The target is an anti-sigma factor antagonist from an Actinomycetota bacterium.

Target sequence, possibly one domain of the protein: MPWADDIAIFCQGRAMELDVSSRVGGSGARVNILRCSGNLDLETVDIFTGAALPLLETDGKPLIVDLSGVSFIDSMGLSGLIAALSHAREVELGLDLVVNTERVSRLLSLTGVDVLMPIHESLQGALASN

Starting nanobody, numbered sequentially along the chain: QVQLVESGGGLVQAGGSLRLSCAASGFIFSTARAAWYRQAPGKEREWVAAITSKGRIIRYADSVKGRFTISRDNAKNTVYLQMNSLKPEDTAVYYCNVVEFDTGGNRKHYWGQGTQVTVSA

Computed backbone of the complex, before any changes:
């Protein structure tokens, strides 16, 4: 029954995986990279902010948030991105997004996030800006 | 057009002090974040200290906390690094860095030419 299979898939928790690394950016200084996979929504946004905000605090490194593995973002997920931006502006560090899916790119454009912080189609592009 | 000119480096014995200055021109300094980096021979450039545009938030690398003080004078377009209790490990070229942001979060990094600090045992 496709309906029953669809229901079982929807009932599984939506998880987000995070990976933290650092790379040398185009300026010659190191940049933190937070790679996100899965969903950024009400159930996962606190996991995201719990990782992103400390990365902006510790050692003067800008942050690249790589959303290339993110398949879904809702309004609560967007609030997490805005919280990271607000913190980055307070400490005056760069915050860039990597987005390579049309769905997420369109959402960020519709909501105006792309006016507030740089969005790149690749990690290489984001690193060059740093 | 943008210039960052560092001064104050030199040779000093361990335990001594130096004060570095970085004079900025060609942009609105009071809206830009300032930082000091250093690079020893054979090592990567490393961050030392940073200060936000209005001086409200200051951060230090662990290796210099309690010994170095960053400050700025926006009326003079200058950022300073007071370095006390210097150690041979502090020997490096010290670079001034300033970051300008636009409203979209794009930024331009500016770097000074560097000033040599040498701490003898």
């Amino acid at each position: 029954m496709p309906w029953a299979d669809d229901i079982a898939i929807f009932c599984q928790g939506r998880a987000m995986e995070l990976d933290v690394s650092s790379r040398v950016g185009g300026s010659g200084a190191r940049v933190n990279i937070l790679r996100c996979s899965g969903n950024l929504d009400l159930e996962t946004v606190d996991i995201f902010t719990g990782a992103a905000l400390p990365l902006l605090e510790t050692d003067g490194k800008p942050l690249i948030v790589d959303l290339s593995g993110v398949s879904f973002i809702d309004s609560m997920g967007l609030s997490g991105l805005i919280a990271a931006l607000s913190h980055a502006r307070e400490v005056e560090l760069g915050l860039d997004l990597v987005v390579n899916t049309e769905r997420v790119s369109r959402l960020l454009s519709l909501t105006g996030v792309d006016v507030l912080m740089p969005i790149h189609e690749s990690l290489q592009g984001a690193l060059a800006s740093n | 057009q943008v210039q960052l000119v560092e001064s104050g480096g030199g040779l000093v014995q361990a335990g001594g002090s130096l004060r570095l200055s970085c004079a900025a021109s060609g942009f609105i300094f009071s809206t830009a974040r300032a930082a000091w980096y250093r690079q020893a021979p054979g090592k990567e450039r490393e961050w030392v200290a940073a200060i936000t545009s209005k001086g409200r938030i200051i951060r230090y690398a662990d290796s210099v906390k309690g010994r170095f003080t960053i400050s700025r004078d926006n009326a003079k377009n200058t950022v300073y690094l007071q370095m006390n209790s210097l150690k041979p490990e502090d020997t490096a070229v010290y670079y001034c860095n300033v970051v300008e942001f636009d409203t979209g979060g794009n930024r331009k990094h500016y770097w000074g030419q560097g000033t040599q600090v040498t701490v003898s045992a």

Nothing here has been measured at the bench; the structures and all effects on binding are computed predictions.

## Mutant 1: position 106

Consider asparagine 106 to tyrosine, in CDR3. Relative to the starting nanobody, predicted affinity for the target rises. The asparagine only grazes the target's Pro118, whereas the tyrosine packs against it. Proline rings make good partners for aromatic faces, and that added nonpolar contact probably accounts for the gain. This mutant becomes the current lead.

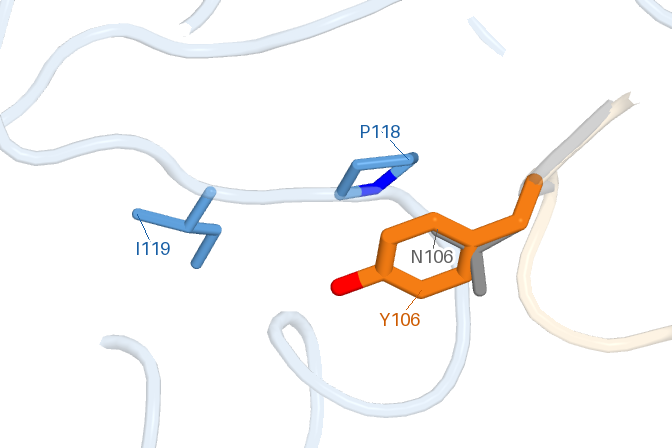
Asparagine 106 to tyrosine beside target Pro118 and Ile119, with the old side chain gray, the new one orange and the target's residues blue. Each close-up shows one of several predicted models, with close polar atoms joined by dashes; the text counts only contacts that most of the models share.

## Mutant 2: positions 104, 107 and 109

By the model's reckoning, the mutant combining glycine 104 to arginine, arginine 107 to lysine and histidine 109 to tryptophan is a stronger binder than the current lead.

All three sit in CDR3. Gly104 only skirts the target from Val115 to Pro118, while arginine reaches out to hydrogen bond with the backbone of Asp114. Lys107 preserves the old arginine's salt bridge to target Asp96 and hydrogen bond to Asn130, but packs on Pro62 and Asn130 in place of Gly94. His109 rests on target Ser27; the broader indole also covers Ala29 and Pro62, small side chains well suited to a flat ring. We cannot apportion the credit, and all three substitutions go forward in the new lead.

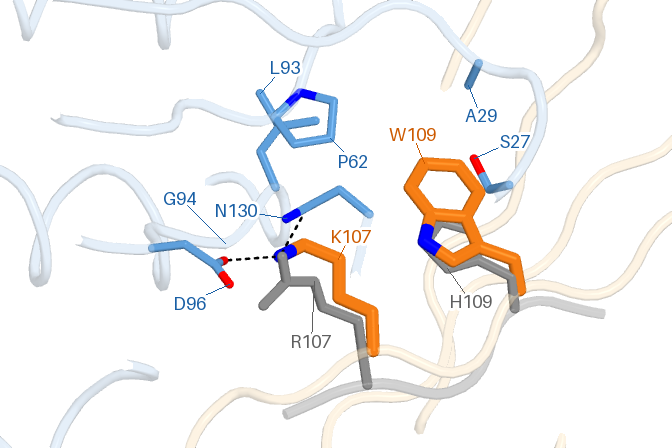
Arginine 107 to lysine and histidine 109 to tryptophan, with target Ser27, Ala29, Pro62, Asp96 and Asn130.

## Mutant 3: positions 55, 107 and 109

Glycine 55 to asparagine, lysine 107 to serine and tryptophan 109 to asparagine together register a drop in predicted affinity.

Position 55, in CDR2, has no steady target contact with either residue. Ser107, short and uncharged, gives up the salt bridge to target Asp96 and merely brushes Ser129 and Asn130. Asn109 leaves target Ala29 and Pro62 and hardly reaches Ser27. The binder's Trp111 picks up packing on Ser27 and Ala29, though it loses its hydrogen bond to the Ser27 backbone. The thinner CDR3 contact is the likeliest cause, and the current lead stays.

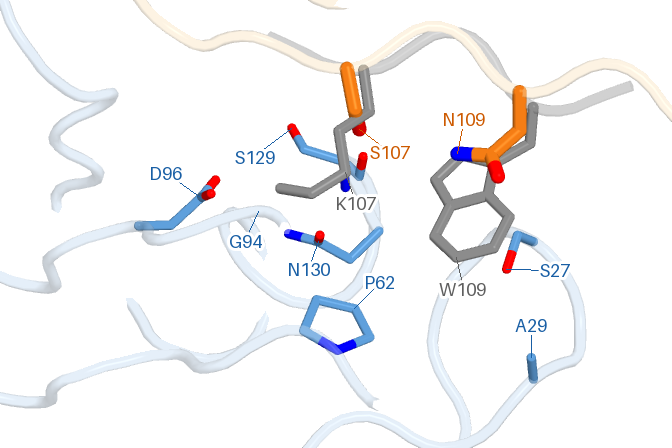
Lysine 107 to serine and tryptophan 109 to asparagine, with target Ser27, Ala29, Pro62, Asp96, Ser129 and Asn130.

## Mutant 4: positions 57 and 101

Following isoleucine 57 to phenylalanine and phenylalanine 101 to isoleucine, the modelled complex is about as stable as before.

In CDR2, Phe57 keeps target Glu90 but lets go of Val91. In CDR3, Ile101 keeps target Glu92 and Leu93 but lets go of Gly94. Elsewhere, binder Arg104 gains packing on Val115, and binder Arg59 loses its salt bridge to target Glu57. Either both sites accept another sizeable hydrophobic residue or the effects cancel. Neither substitution is kept.

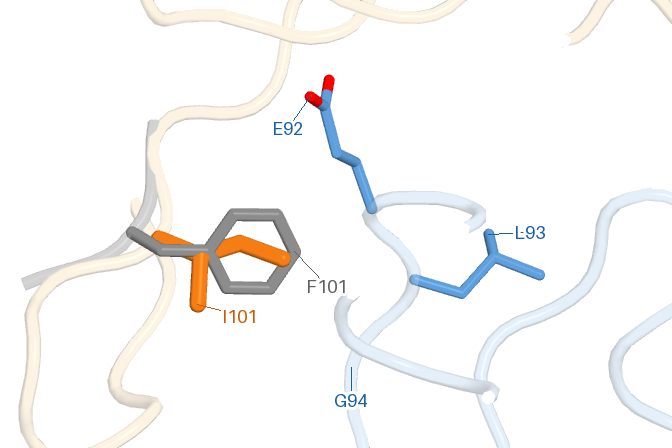
Phenylalanine 101 to isoleucine, with target Glu92, Leu93 and Gly94.

## Mutant 5: position 106

The tyrosine 106 to phenylalanine mutant is expected to bind about as well as the current lead. Both rings pack on target Pro118, which suggests that the ring does the work and the hydroxyl is dispensable. Tyrosine stays.

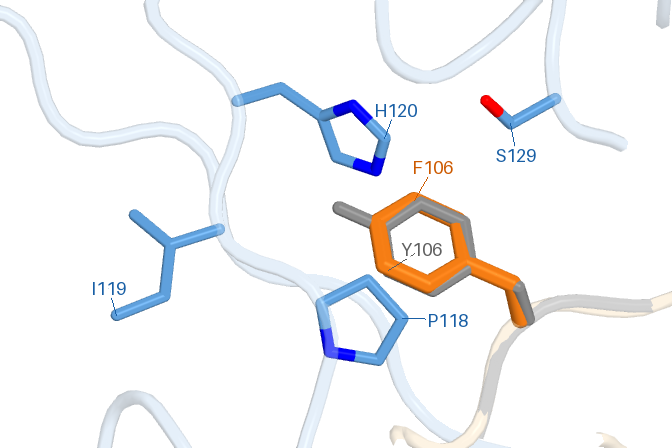
Tyrosine 106 to phenylalanine, with target Pro118, Ile119 and His120.

## Mutant 6: position 33

Take arginine 33 to tyrosine, in CDR1. Predicted affinity falls far below that of the current lead.

Arg33 packs on Glu92 and Leu93 in a target loop, and in the starting design it also hydrogen bonds to the backbone there. The mutant yields no reliable complex, so there are no new contacts to read. I would infer that this site suits a long, flexible, positive side chain, which a rigid aromatic cannot mimic. Arginine is retained.

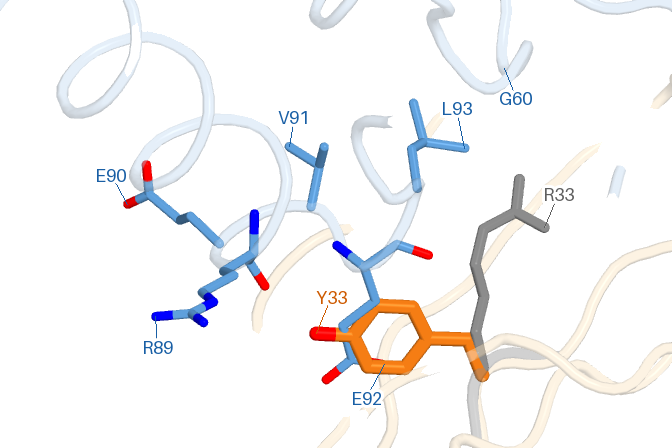
Arginine 33 to tyrosine, laid onto the lead's pose, with target Gly60, Val91, Glu92 and Leu93.

## Mutant 7: positions 52, 105 and 106

The model rates the combination of threonine 52 to proline, glycine 105 to arginine and tyrosine 106 to leucine a far weaker binder than the current lead.

In the lead, Thr52 of CDR2 packs on target Val91 and Glu92, while Gly105 grazes Pro118 and Tyr106 lies against it. The mutant cannot be placed with confidence. Proline could distort CDR2, arginine could crowd a turn that needs glycine, and leucine lacks the ring, but none is tested alone. All three are discarded.

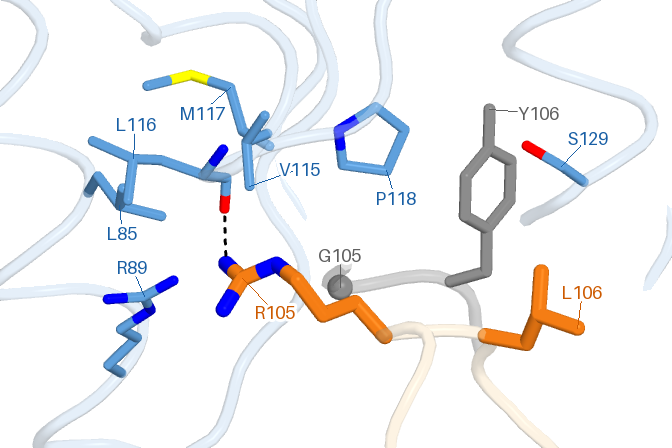
Glycine 105 to arginine and tyrosine 106 to leucine, with target Val115, Leu116, Met117 and Pro118.

## Mutant 8: positions 59 and 109

With arginine 59 to asparagine and tryptophan 109 to histidine, computed affinity goes down.

Asn59, in CDR2, still hydrogen bonds to the backbone of target Glu57 but has no charge for the salt bridge. His109 holds target Ser27 and gives up Ala29 and Pro62. Binder Arg33 gains a hydrogen bond to the Val91 backbone, apparently not enough to compensate. Since mutant 4 loses the same salt bridge at no net cost, I suspect the smaller ring, though this pair cannot settle it. The lead is unchanged.

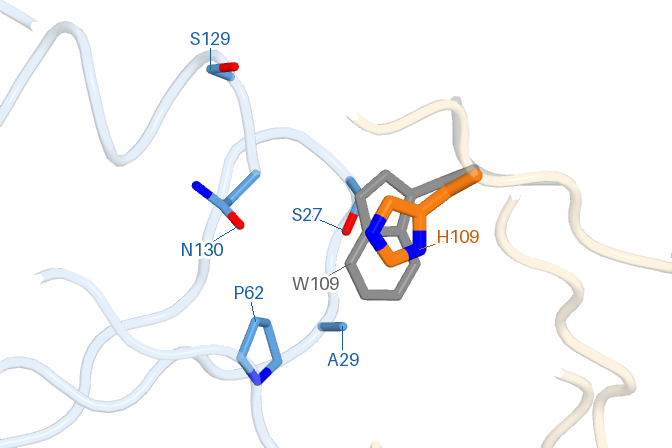
Tryptophan 109 to histidine, with target Ser27, Ala29 and Pro62.

## Mutant 9: position 109

After tryptophan 109 to serine, the complex is predicted to be much less stable.

Serine makes no steady contact where the indole covered target Ser27, Ala29 and Pro62. Its neighbors shift too: binder Lys107 loses its salt bridge to Asp96, and binder Trp111 trades its hydrogen bond to the Ser27 backbone for packing. This single substitution shows that position 109 matters in its own right, perhaps because the ring both buries surface and braces this end of CDR3. Tryptophan stays.

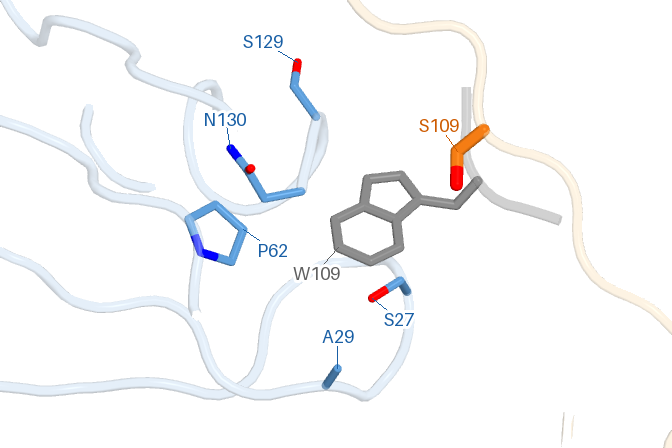
Tryptophan 109 to serine, with target Ser27, Ala29, Pro62 and Asn130.

## Mutant 10: position 106

The tyrosine 106 to tryptophan mutant should, by prediction, bind about as avidly as the current lead. The indole keeps target Pro118 and extends to His120, yet the extra reach brings no clear benefit. Covering the proline seems to be enough, and tyrosine remains.

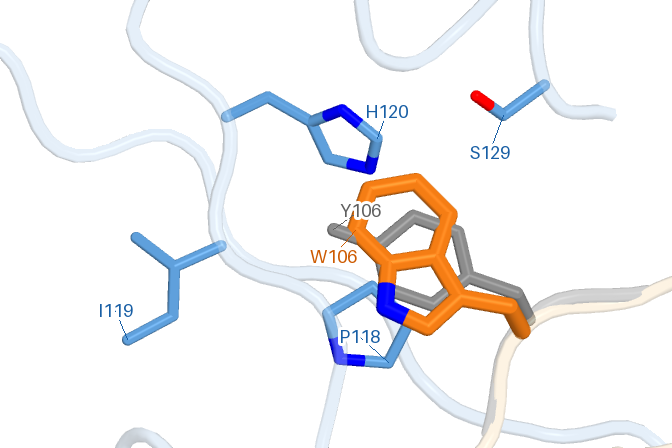
Tyrosine 106 to tryptophan, with target Pro118, Ile119 and His120.

## Mutant 11: positions 53 and 106

Consider serine 53 to arginine together with tyrosine 106 to phenylalanine. Against the current lead, predicted affinity is lowered.

Phe106 still packs on target Pro118 and is neutral by itself, which points to position 53 in CDR2. Ser53 hydrogen bonds to target Glu92 through both backbone and side chain. Arginine keeps the backbone bond and replaces the other with packing and a salt bridge, while binder Arg59 loses its bridge to target Glu57. These contacts do not readily explain the decline; possibly a compact hydroxyl costs less to fix in place than a long, mobile side chain. The mutant is set aside.

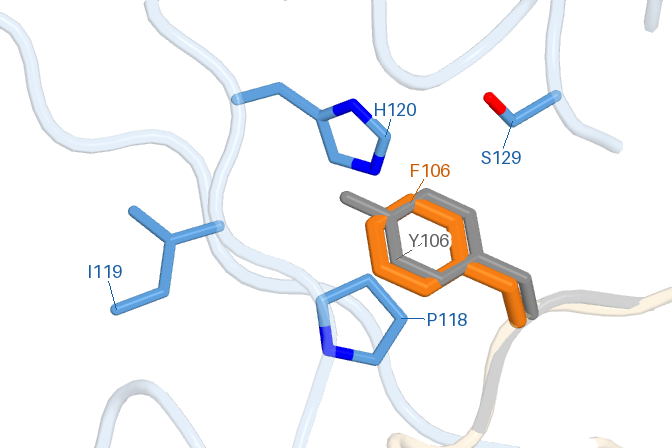
Tyrosine 106 to phenylalanine, with target Pro118, Ile119 and His120.

## Mutant 12: positions 33, 53 and 109

As modelled, the mutant with arginine 33 to leucine, serine 53 to asparagine and tryptophan 109 to histidine binds far more weakly than the current lead.

No dependable pose emerges. The substitutions disturb both residues that meet target Glu92 from positions 33 and 53, and also shrink the ring over Ser27, Ala29 and Pro62. Losing Arg33 is sufficient for a similar collapse in mutant 6, but the others may contribute. None is carried forward.

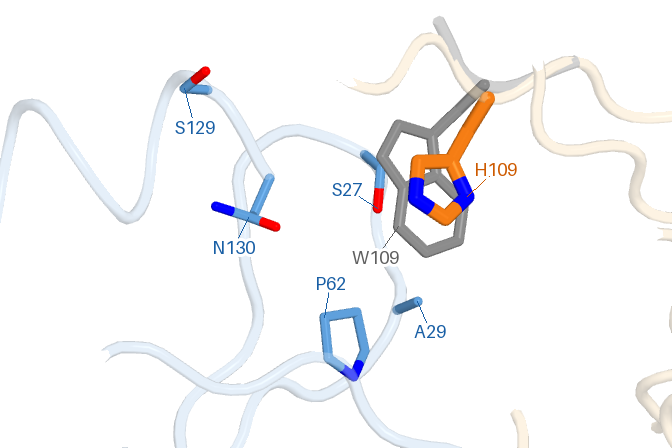
Tryptophan 109 to histidine, laid onto the lead's pose, with target Ser27, Ala29 and Pro62.

## Mutant 13: positions 33 and 53

For arginine 33 to glutamine plus serine 53 to leucine, the computed affinity is sharply down.

Again the model finds no convincing complex, this time with Trp109 intact. Glutamine is polar but shorter than arginine and uncharged, and leucine has no hydroxyl to offer target Glu92. The two cannot be separated, but together they suggest that the grip on Glu92 and Leu93 anchors the binder. The current lead stands.

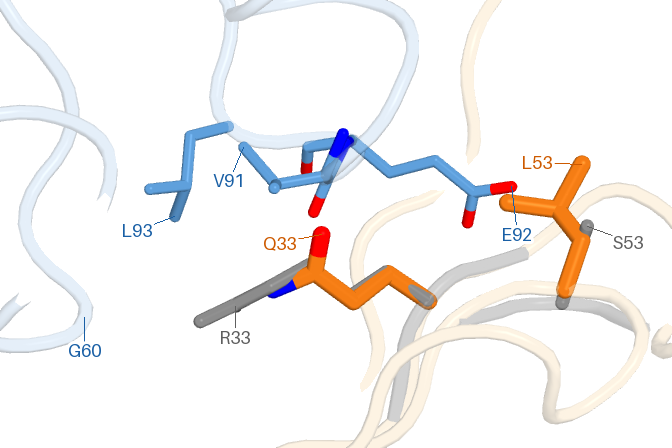
Arginine 33 to glutamine and serine 53 to leucine, laid onto the lead's pose, with target Gly60, Val91, Glu92 and Leu93.

## Mutant 14: positions 57, 107 and 109

Following isoleucine 57 to lysine, lysine 107 to serine and tryptophan 109 to histidine, the predicted complex is less stable.

Lys57 forms a salt bridge with target Glu90 but drops the packing on Val91. Ser107 forfeits the bridge to target Asp96 and the hydrogen bond to Asn130, and His109 retreats to Ser27 alone. The CDR3 losses resemble those of mutant 3 and probably outweigh whatever the new ion pair offers. We keep the lead.

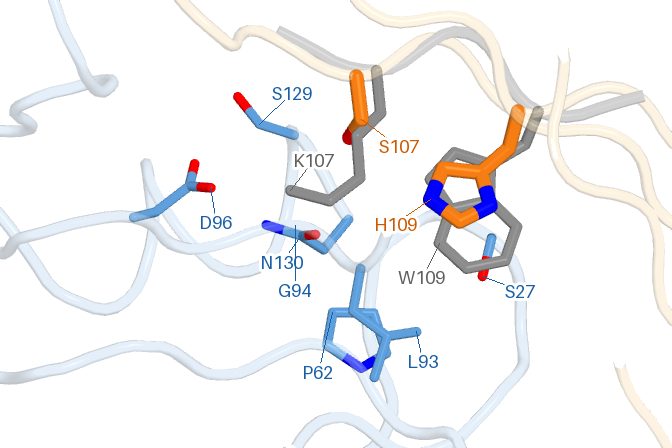
Lysine 107 to serine and tryptophan 109 to histidine, with target Ser27, Pro62, Asp96 and Asn130.

## Mutant 15: position 106

The tyrosine 106 to threonine mutant is predicted to bind less avidly than the current lead. Like the original asparagine, threonine scarcely reaches target Pro118. Small polar residues thus fall short where three aromatics do equally well, consistent with a need for a broad face against the proline. Tyrosine is kept.

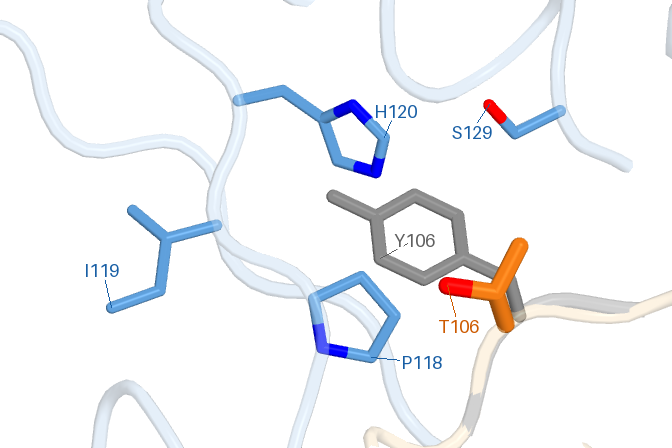
Tyrosine 106 to threonine, with target Pro118, Ile119 and His120.

## Mutant 16: positions 34 and 56

Now take alanine 34 to methionine, in CDR1, with arginine 56 to glycine, in CDR2. Predicted affinity is raised above that of the current lead.

Neither position makes steady contact with the target, before or after. Binder Trp111 gains packing on Ala29 and binder Phe101 loses it on Glu92, which hardly explains the result. Methionine might fill the nanobody's core better, or glycine might ease the CDR2 turn, but both ideas are conjecture. Both substitutions are kept.

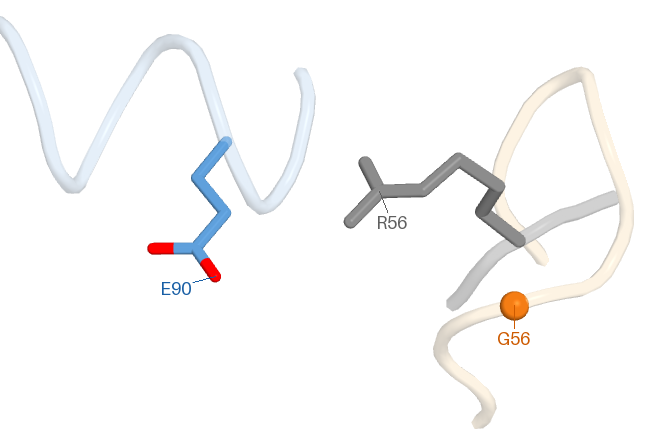
Arginine 56 to glycine, with target Glu90.

## What the target wants

The best design is mutant 16, which adds Met34 and Gly56 to Arg104, Tyr106, Lys107 and Trp109. It has a confidently modelled interface and is predicted to bind far better than the starting nanobody.

Final sequence: QVQLVESGGGLVQAGGSLRLSCAASGFIFSTARMAWYRQAPGKEREWVAAITSKGGIIRYADSVKGRFTISRDNAKNTVYLQMNSLKPEDTAVYYCNVVEFDTRGYKKWYWGQGTQVTVSA

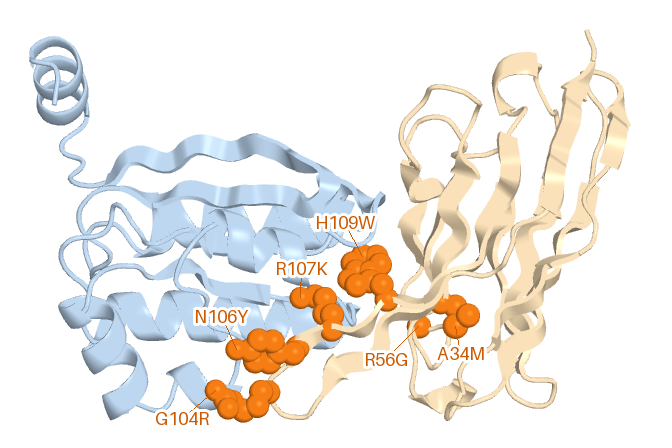
The final complex, with the target pale blue, the binder pale orange and the side chains that differ from the start as orange spheres.

The predictions favor keeping the hold on the target loop around Glu92. Binder Arg33 packs on Glu92 and Leu93 and, in the final model, hydrogen bonds to the Gly60 backbone, while the small Ser53 hydrogen bonds to Glu92. Binder Thr52, Ile57 and Phe101 supply packing from Glu90 to Gly94, and the latter two appear to allow some hydrophobic variation.

In CDR3, the predictions favor tryptophan at 109 over target Ser27, Ala29 and Pro62, and an aromatic at 106 against Pro118. A long positive side chain at 107 for target Asp96 and arginine at 104 for the Asp114 backbone also look useful, though neither is tested alone. The framework adds contacts that no mutant probes: Tyr37 and Trp111 on target Ala29, Trp47 on Asp59 and Gly60, and Glu44 paired with Arg30. Met34 and Gly56 are favored as a pair, without steady contacts of their own.

The predictions argue against replacing Arg33, enlarging Ser53, or putting small polar residues at 106, 107 or 109. They also caution against trading established packing or hydrogen bonds for a new salt bridge, since the mutants that gain one at 53 or 57 are both modelled as weaker overall.